We started with a nanobody modelled against a SLAP domain-containing protein from Paraliobacillus ryukyuensis. Nobody measured binding here: every structure and outcome came from a prediction.

The target sequence: MQQLQFEDAWKRTISDQDRKLIYQVFNDTVIDTSSTIKVSNVRHDTNHKEEELMISIIHNFSESNFTLSNCYIEYLENKTVIATHQLHFPTLTIPAHTSMPWTFIFPKESFEQQPSWELGELRIGEGAK

The starting nanobody: QVQLQESGGGLVQAGGSLRLSCAASGSIFSIDRMGWYRQAPGKQRELLASIFSDGDTNYADSVKDRFTISRDNAKNTVYLQINSLKPEDTAVYYCNSDVSVTDNVVRGYWGQGTQVTVSS

This is the structural model for those sequences.
């Protein structure tokens, strides 16, 4: 049984609107045992530093805990990689069979071309990119 | 732990209406959201409507003019009124809930489903 887990900081700061979107995306997610880690896009925002915030859910469908270190996140549109960002959060562990909301922050310089923000997908890969 | 039981499905002629019910039992004070999905054979499950603990509701665009979600707090029951039914609405209708099981953890619970069949 997949469960949804919030980090403590998220619980204190998340808006009601975002919480409801997260529930919808979580409930709409089909468990895929052929993929151990999947990322669902919830919504996008831009901060005052022109950084792109991807409010997301990281799904661990596997039997093992997953630590968000030594990996990268890609943002794609129409199967084309638009931005890539290296991730290193050694204290963030996503338990087995657990989905966890997470905001990925893409620096302005990580974009190789201008995004349209339509039909965007997120993908985690292991290792350096 | 929450258990969900749907009822109210059946055979109905096109243009007709049904009221589906979902009764919740168990740890009901921790329910954050209840909602309805449907799944036709060979199709992906689709969200139809949600009702949240604060009373807010949300609907899929495809059904918002015909379907209404409501709650009876005294009976711990959520309803889906489905009007102007079309053969395309034929599916198994599922109730589901999102329940806070700890301070930080939410689990989804699903009912067994109730069949709705719309004849032309």
């Amino acid at each position: 049984m997949q469960q949804l887990q919030f980090e403590d900081a998220w619980k204190r700061t998340i808006s009601d609107q975002d919480r409801k979107l997260i529930y919808q995306v979580f409930n709409d997610t089909v468990i895929d045992t052929s993929s151990t880690i999947k990322v669902s896009n919830v919504r996008h925002d831009t901060n005052h530093k022109e950084e792109e915030l991807m409010i997301s859910i990281i799904h661990n469908f596997s039997e093992s805990n997953f630590t968000l270190s030594n990996c990268y996140i890609e943002y794609l549109e129409n199967k084309t990689v638009i931005a890539t960002h290296q991730l290193h959060f050694p204290t963030l562990t996503i338990p087995a069979h657990t989905s966890m909301p997470w905001t990925f922050i893409f620096p302005k310089e990580s974009f190789e071309q201008q995004p349209s923000w339509e039909l965007g997908e997120l993908r985690i890969g292991e290792g350096a990119k | 732990q929450v258990q969900l039981q749907e009822s109210g499905g059946g055979l109905v002629q096109a243009g007709g209406s049904l009221r589906l019910s979902c009764a919740a039992s168990g740890s009901i004070f921790s329910i954050d959201r209840m909602g309805w999905y449907r799944q036709a054979p060979g199709k992906q499950r689709e969200l139809l409507a949600s009702i949240f603990s604060d009373g807010d509701t949300n609907y899929a665009d495809s059904v918002k003019d015909r379907f209404t979600i409501s709650r009876d707090n005294a009976k711990n029951t959520v309803y889906l009124q489905i009007n102007s039914l079309k053969p395309e609405d034929t599916a198994v209708y599922y109730c589901n809930s999102d329940v806070s099981v700890t301070d930080n953890v939410v689990r989804g619970y699903w009912g067994q489903g109730t069949q709705v069949t719309v004849s032309s």

Residues were numbered sequentially along each chain, rather than by an antibody scheme. The nanobody's CDR3 loop lay along a strand near the target's N-terminus, making backbone hydrogen bonds with target Leu4 and Phe6 and reaching Asp8 and Lys11 just beyond. The other main surface was a target helix. There, CDR2 gathered around Lys20, CDR1 and CDR3 rested against Tyr23, and CDR3 hydrogen-bonded to Asn27. From the nanobody's framework, Leu47 touched target Gln24 and Tyr37 hydrogen-bonded to target Asp28.

A script chose the substitutions, applying each to the current lead, which at first was this starting design.

## Design 1: Arg107Trp

We began in CDR3 with Arg107Trp, and predicted binding was greatly reduced. The arginine had lain against target Met1 and hydrogen-bonded to Gln3. With tryptophan, the nanobody could not be placed reliably, perhaps because a rigid ring could not stand in for a flexible, polar side chain.

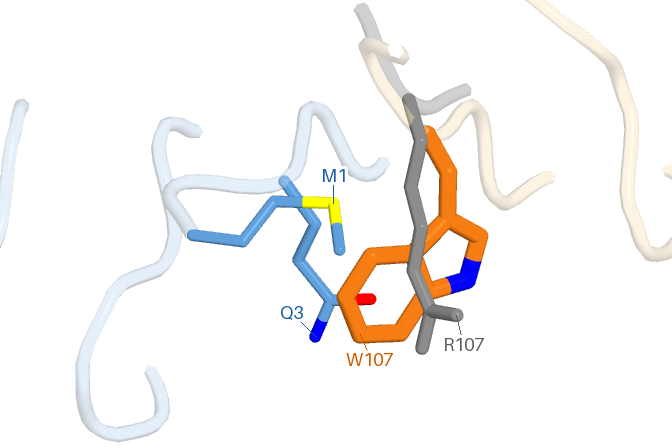
Arg107Trp beside target Met1 and Gln3, with the old side chain in gray, the new one in orange and target residues in blue. Each close-up shows one of several predicted models, with close polar atoms joined by dashes; a bond that most other predictions lack is treated as absent in the text.

## Design 2: Asp54Ile

Asp54Ile, in CDR2, came out far behind in the prediction. The aspartate had formed a salt bridge with target Lys20 while sitting near the like charge of Asp16. Isoleucine removed both attraction and repulsion, and the pose became uncertain, suggesting that the attraction mattered more.

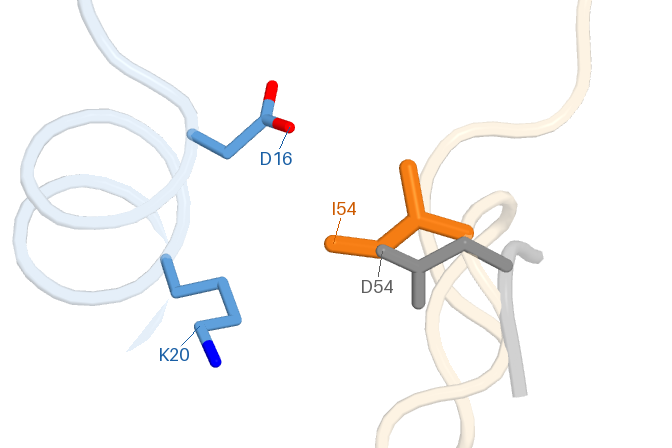
Asp54Ile with target Asp16 and Lys20.

## Design 3: Asn104Glu

Back in CDR3, Asn104Glu strongly underperformed in silico. The backbone pairing with target Phe6 survived. But where asparagine had hydrogen-bonded to target Asp8, glutamate set one negative charge beside another, the likely source of the penalty.

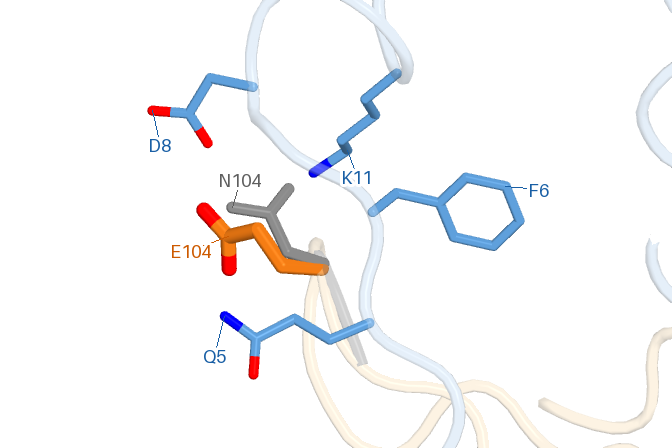
Asn104Glu among target Gln5, Phe6, Asp8 and Lys11.

## Design 4: Val105His

One residue along, Val105His sharply reduced predicted binding. Valine had nestled against Gln3 and Gln5 on the target strand, whereas histidine yielded no dependable complex. Valine's branched side chain favors an extended backbone, so it may also have helped CDR3 line up with that strand.

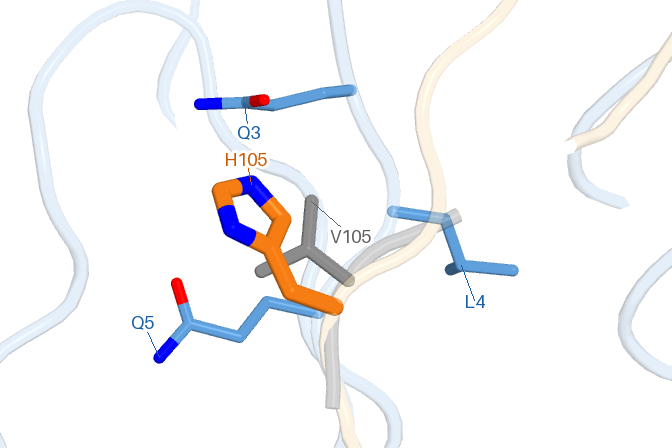
Val105His alongside target Gln3, Leu4 and Gln5.

## Design 5: Asn104Tyr

Asn104Tyr came out behind the current lead in the prediction. Tyrosine kept the backbone bond to target Phe6, still hydrogen-bonded to Asp8, and even added packing against it. These contacts did not explain the decline.

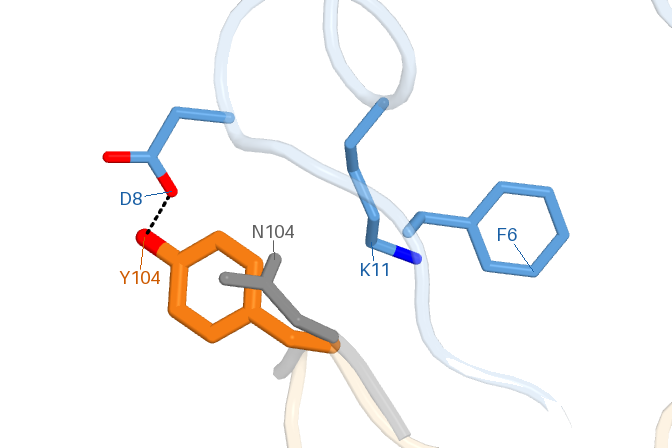
Asn104Tyr near target Phe6, Asp8 and Lys11.

## Design 6: Arg33Pro

Over in CDR1, Arg33Pro underperformed in silico by a wide margin. Arginine had leaned on target Tyr23, and the variant had no trustworthy placement. Proline restricts the backbone and removes its amide hydrogen, so a distorted loop may have mattered more than the missing side chain.

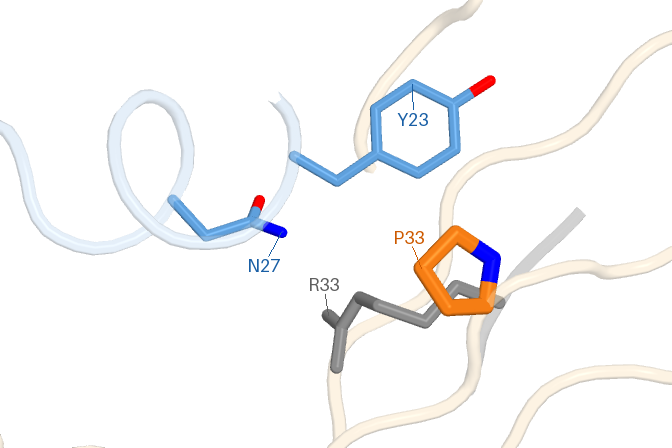
Arg33Pro laid onto the earlier design's pose, with target Tyr23 and Asn27.

## Design 7: Val106Tyr

With Val106Tyr, predicted binding was severely reduced. This CDR3 valine had bridged strand and helix, pairing its backbone with target Leu4 while its side chain touched both Leu4 and Tyr23. Tyrosine left the binding mode unresolved, plausibly because it was too large for that space.

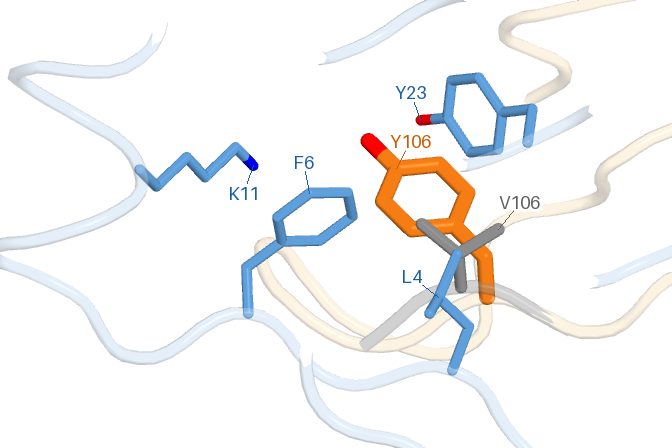
Val106Tyr among target Leu4, Phe6, Lys11 and Tyr23.

## Design 8: Phe52Asn

Phe52Asn, in CDR2, fell far behind in the prediction. The ring had rested against target Lys20, whose long hydrocarbon stem suits a nonpolar partner. Small, polar asparagine probably could not supply that surface, and no convincing arrangement emerged.

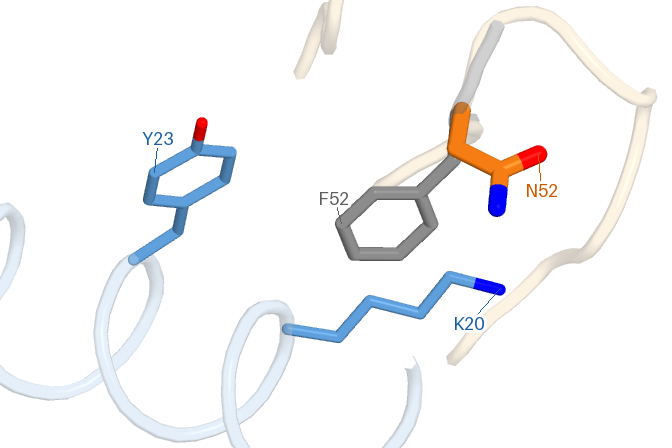
Phe52Asn superimposed on the earlier design's pose, with target Lys20 and Tyr23.

## Design 9: Asp32Phe

The CDR1 substitution Asp32Phe greatly reduced predicted binding. Aspartate had both touched target Tyr23 and hydrogen-bonded to it. You might imagine the aromatic rings stacking, but the model could not settle on a complex. The site may have been too tight or too polar for phenylalanine.

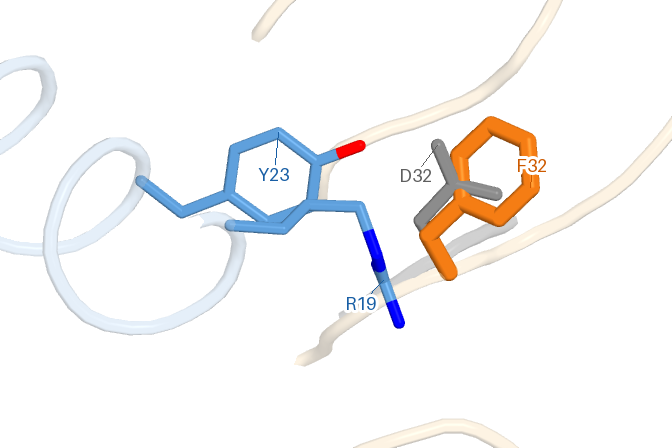
Asp32Phe laid onto the earlier design's pose, near target Arg19 and Tyr23.

## Design 10: Val105Asn

Val105Asn heavily underperformed in silico. Valine's fit against target Gln3 and Gln5 gave way to an uncertain pose. Asparagine is much closer to valine in size than histidine is, so shape and nonpolar character seemed more important than bulk alone.

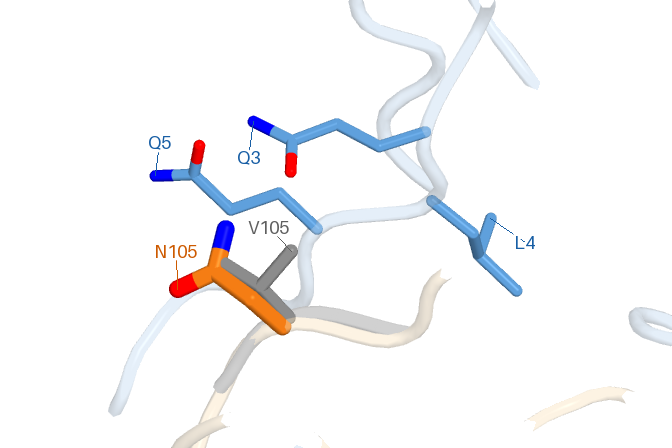
Val105Asn beside target Gln3, Leu4 and Gln5.

## Design 11: Asn104Thr

With Asn104Thr, predicted binding was reduced. Threonine preserved the backbone pairing with target Phe6 but lost the hydrogen bond to Asp8, perhaps for lack of reach. Notice that both neutral replacements here cost less than the negatively charged glutamate.

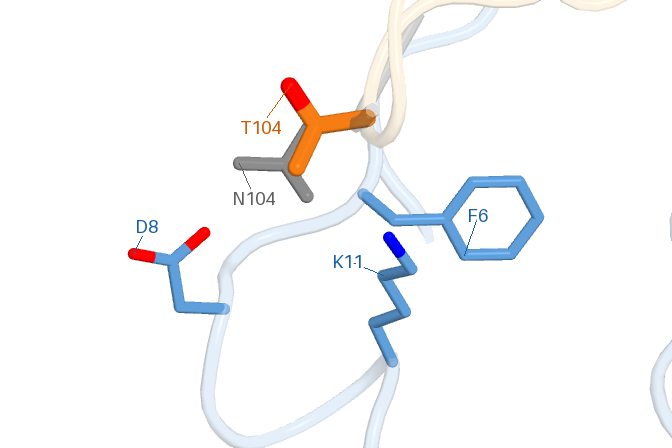
Asn104Thr with target Phe6, Asp8 and Lys11.

## Design 12: Val105Glu

Val105Glu finished a long way behind in the prediction. In principle, glutamate could have hydrogen-bonded to target Gln3 or Gln5, but no reliable interface formed. As with histidine and asparagine, a polar side chain appeared to be a poor exchange for valine's compact packing.

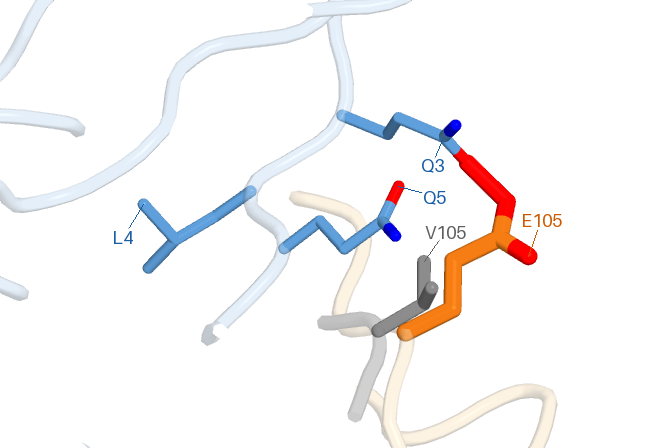
Val105Glu next to target Gln3, Leu4 and Gln5.

## Design 13: Gly108Leu

Further along CDR3, Gly108Leu improved predicted binding and became the current lead. Glycine had only grazed target Met1 and Phe26, whereas leucine settled against Asn27 on the helix, apparently filling unused space.

The surrounding interface shifted too. Nanobody Phe52 gained packing against target Tyr23, and Asn104 gained a hydrogen bond to target Lys11. Meanwhile, nanobody Arg33, Tyr37 and Leu47 lost their respective contacts with target Tyr23, Asp28 and Gln24. The benefit may therefore have come partly from this reseating.

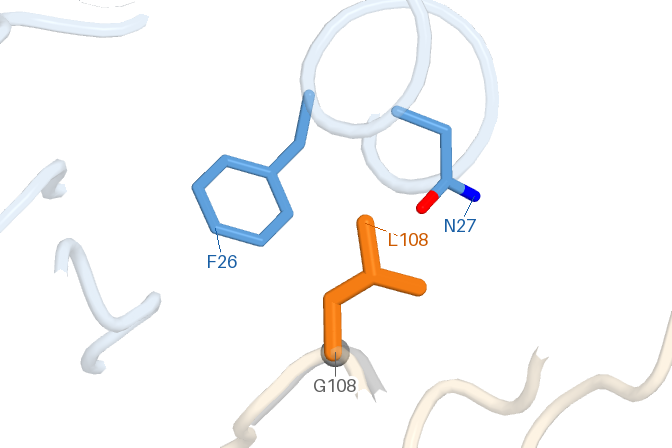
Gly108Leu with target Phe26 and Asn27.

## Design 14: Asp103Glu

Added to the lead carrying Leu108, Asp103Glu underperformed in silico. This CDR3 position kept its backbone hydrogen bond with target Lys11 but lost the salt bridge to it. The charge was the same, so the extra methylene probably put the carboxylate out of position.

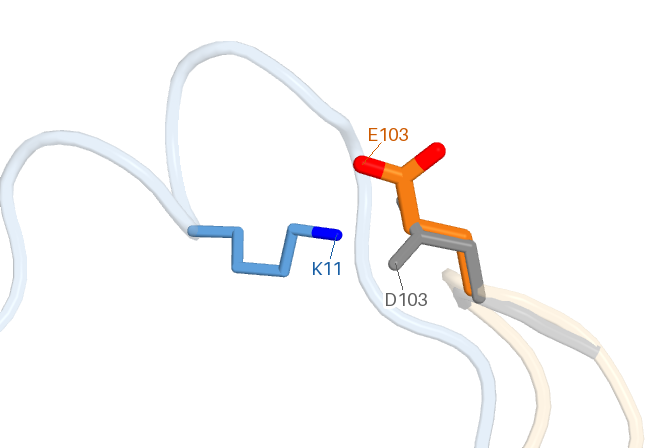
Asp103Glu beside target Lys11.

## Design 15: Val106Gly

Val106Gly left predicted binding much reduced. Glycine had no side chain to set against target Leu4 and Tyr23, and the nanobody's placement became doubtful. Taken with the tyrosine result, this suggested a space that needed filling with something about the size of valine.

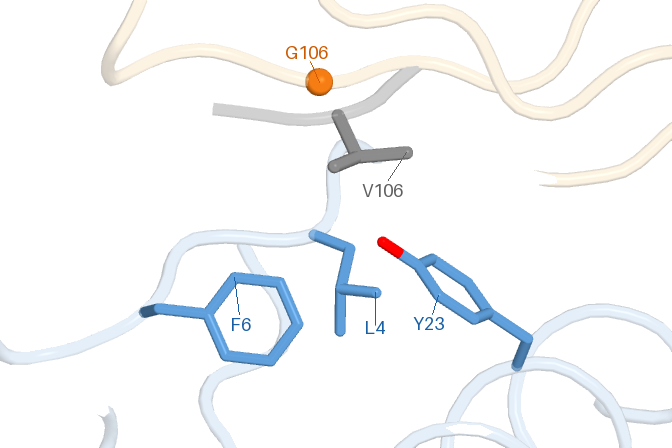
Val106Gly overlaid on the earlier design's pose, with target Leu4, Phe6 and Tyr23.

## Design 16: Asp56Lys

Asp56Lys reversed a charge in CDR2 and came out far behind in the prediction. The new lysine still touched target Lys20, but the salt bridge was gone, as was the hydrogen bond from nanobody Asn104 to target Lys11. Like the result at position 54, this implied that Lys20 favored acidic partners.

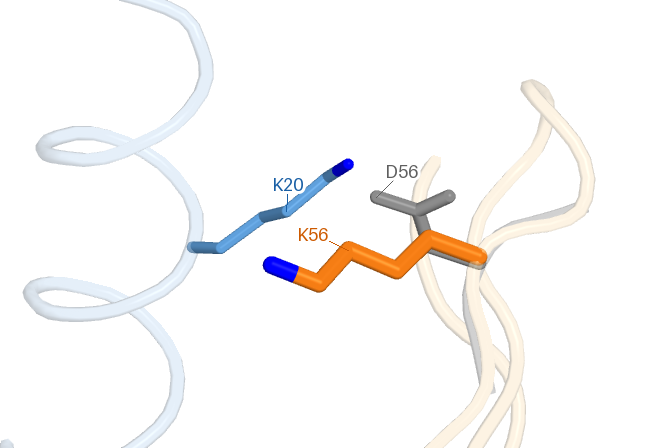
Asp56Lys next to target Lys20.

## Design 17: Asp98Leu

Asp98Leu, in CDR3, outperformed the current lead in silico and was carried forward with Leu108. Aspartate had touched target Tyr23 and hydrogen-bonded to Asn27. Leucine gave up that bond and lay against both Tyr23 and Phe26, an aromatic patch that probably suited a nonpolar side chain better than a charge.

Target Asn27 was not left without partners, since it picked up hydrogen bonds from nanobody Arg33, Tyr37 and Asn96. Nanobody Asp32, however, lost its hydrogen bond to target Tyr23.

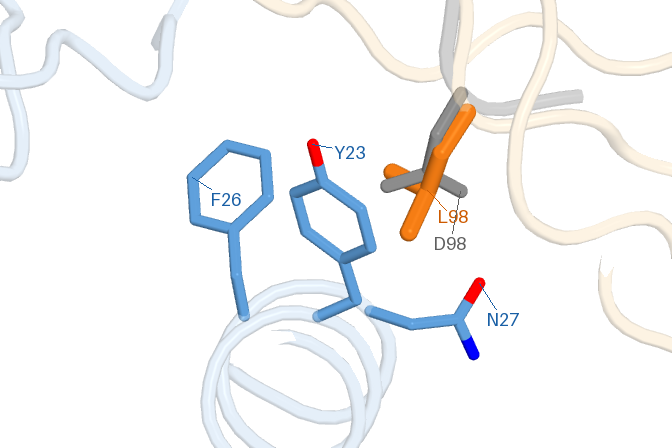
Asp98Leu among target Tyr23, Phe26 and Asn27.

## Design 18: Leu98Pro

At the same position, Leu98Pro sharply reduced predicted binding. Proline still touched target Tyr23 but no longer reached Phe26. Nanobody Leu108 took up contact with Phe26, evidently without making up the difference. Both proline's shorter reach and its backbone constraint could have contributed.

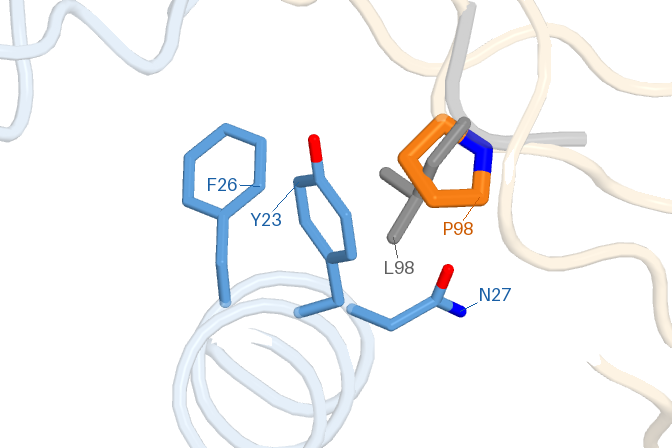
Leu98Pro with target Tyr23, Phe26 and Asn27.

## What the predictions favored

The best design overall was Asp98Leu+Gly108Leu, which came out far ahead of the start in the prediction and had a confidently modelled interface.

Its sequence: QVQLQESGGGLVQAGGSLRLSCAASGSIFSIDRMGWYRQAPGKQRELLASIFSDGDTNYADSVKDRFTISRDNAKNTVYLQINSLKPEDTAVYYCNSLVSVTDNVVRLYWGQGTQVTVSS

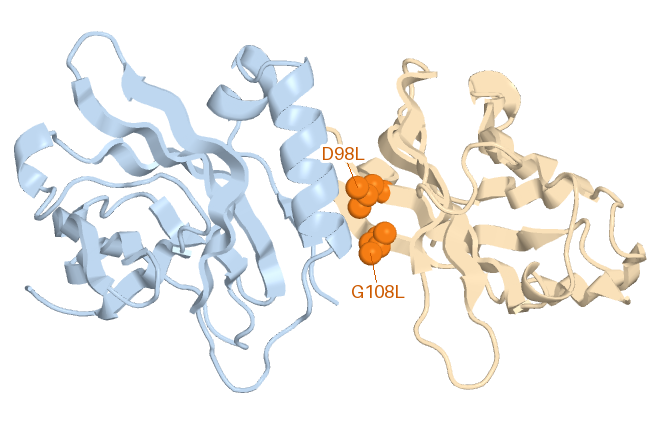
The whole final complex, with the target in pale blue, the nanobody in pale orange and the Asp98Leu+Gly108Leu side chains as orange spheres.

So what did this target want from a binder? Along its strand, the predictions favored backbone pairing through nanobody positions 104 and 106, compact nonpolar valines at 105 and 106, and arginine at 107 beside target Gln3. Just beyond, they favored short polar side chains: aspartate at 103 for target Lys11, and asparagine at 104 for target Asp8 and Lys11.

On the helix, they favored surrounding target Lys20 with an aromatic ring at nanobody position 52 and acids at 54 and 56. The gains came from leucines, at 98 against target Tyr23 and Phe26 and at 108 against target Asn27, with nanobody Arg33, Tyr37 and Asn96 supplying that asparagine's hydrogen bonds.

The choices to avoid in the binder, as far as these predictions went, were proline at 33 or 98, large rings at 32, 106 or 107, polar residues at 52 or 105, and glycine at 106. Charge needed equal care: the predictions disfavored removing the acids around target Lys20, lengthening the one facing Lys11, or placing a new one beside Asp8.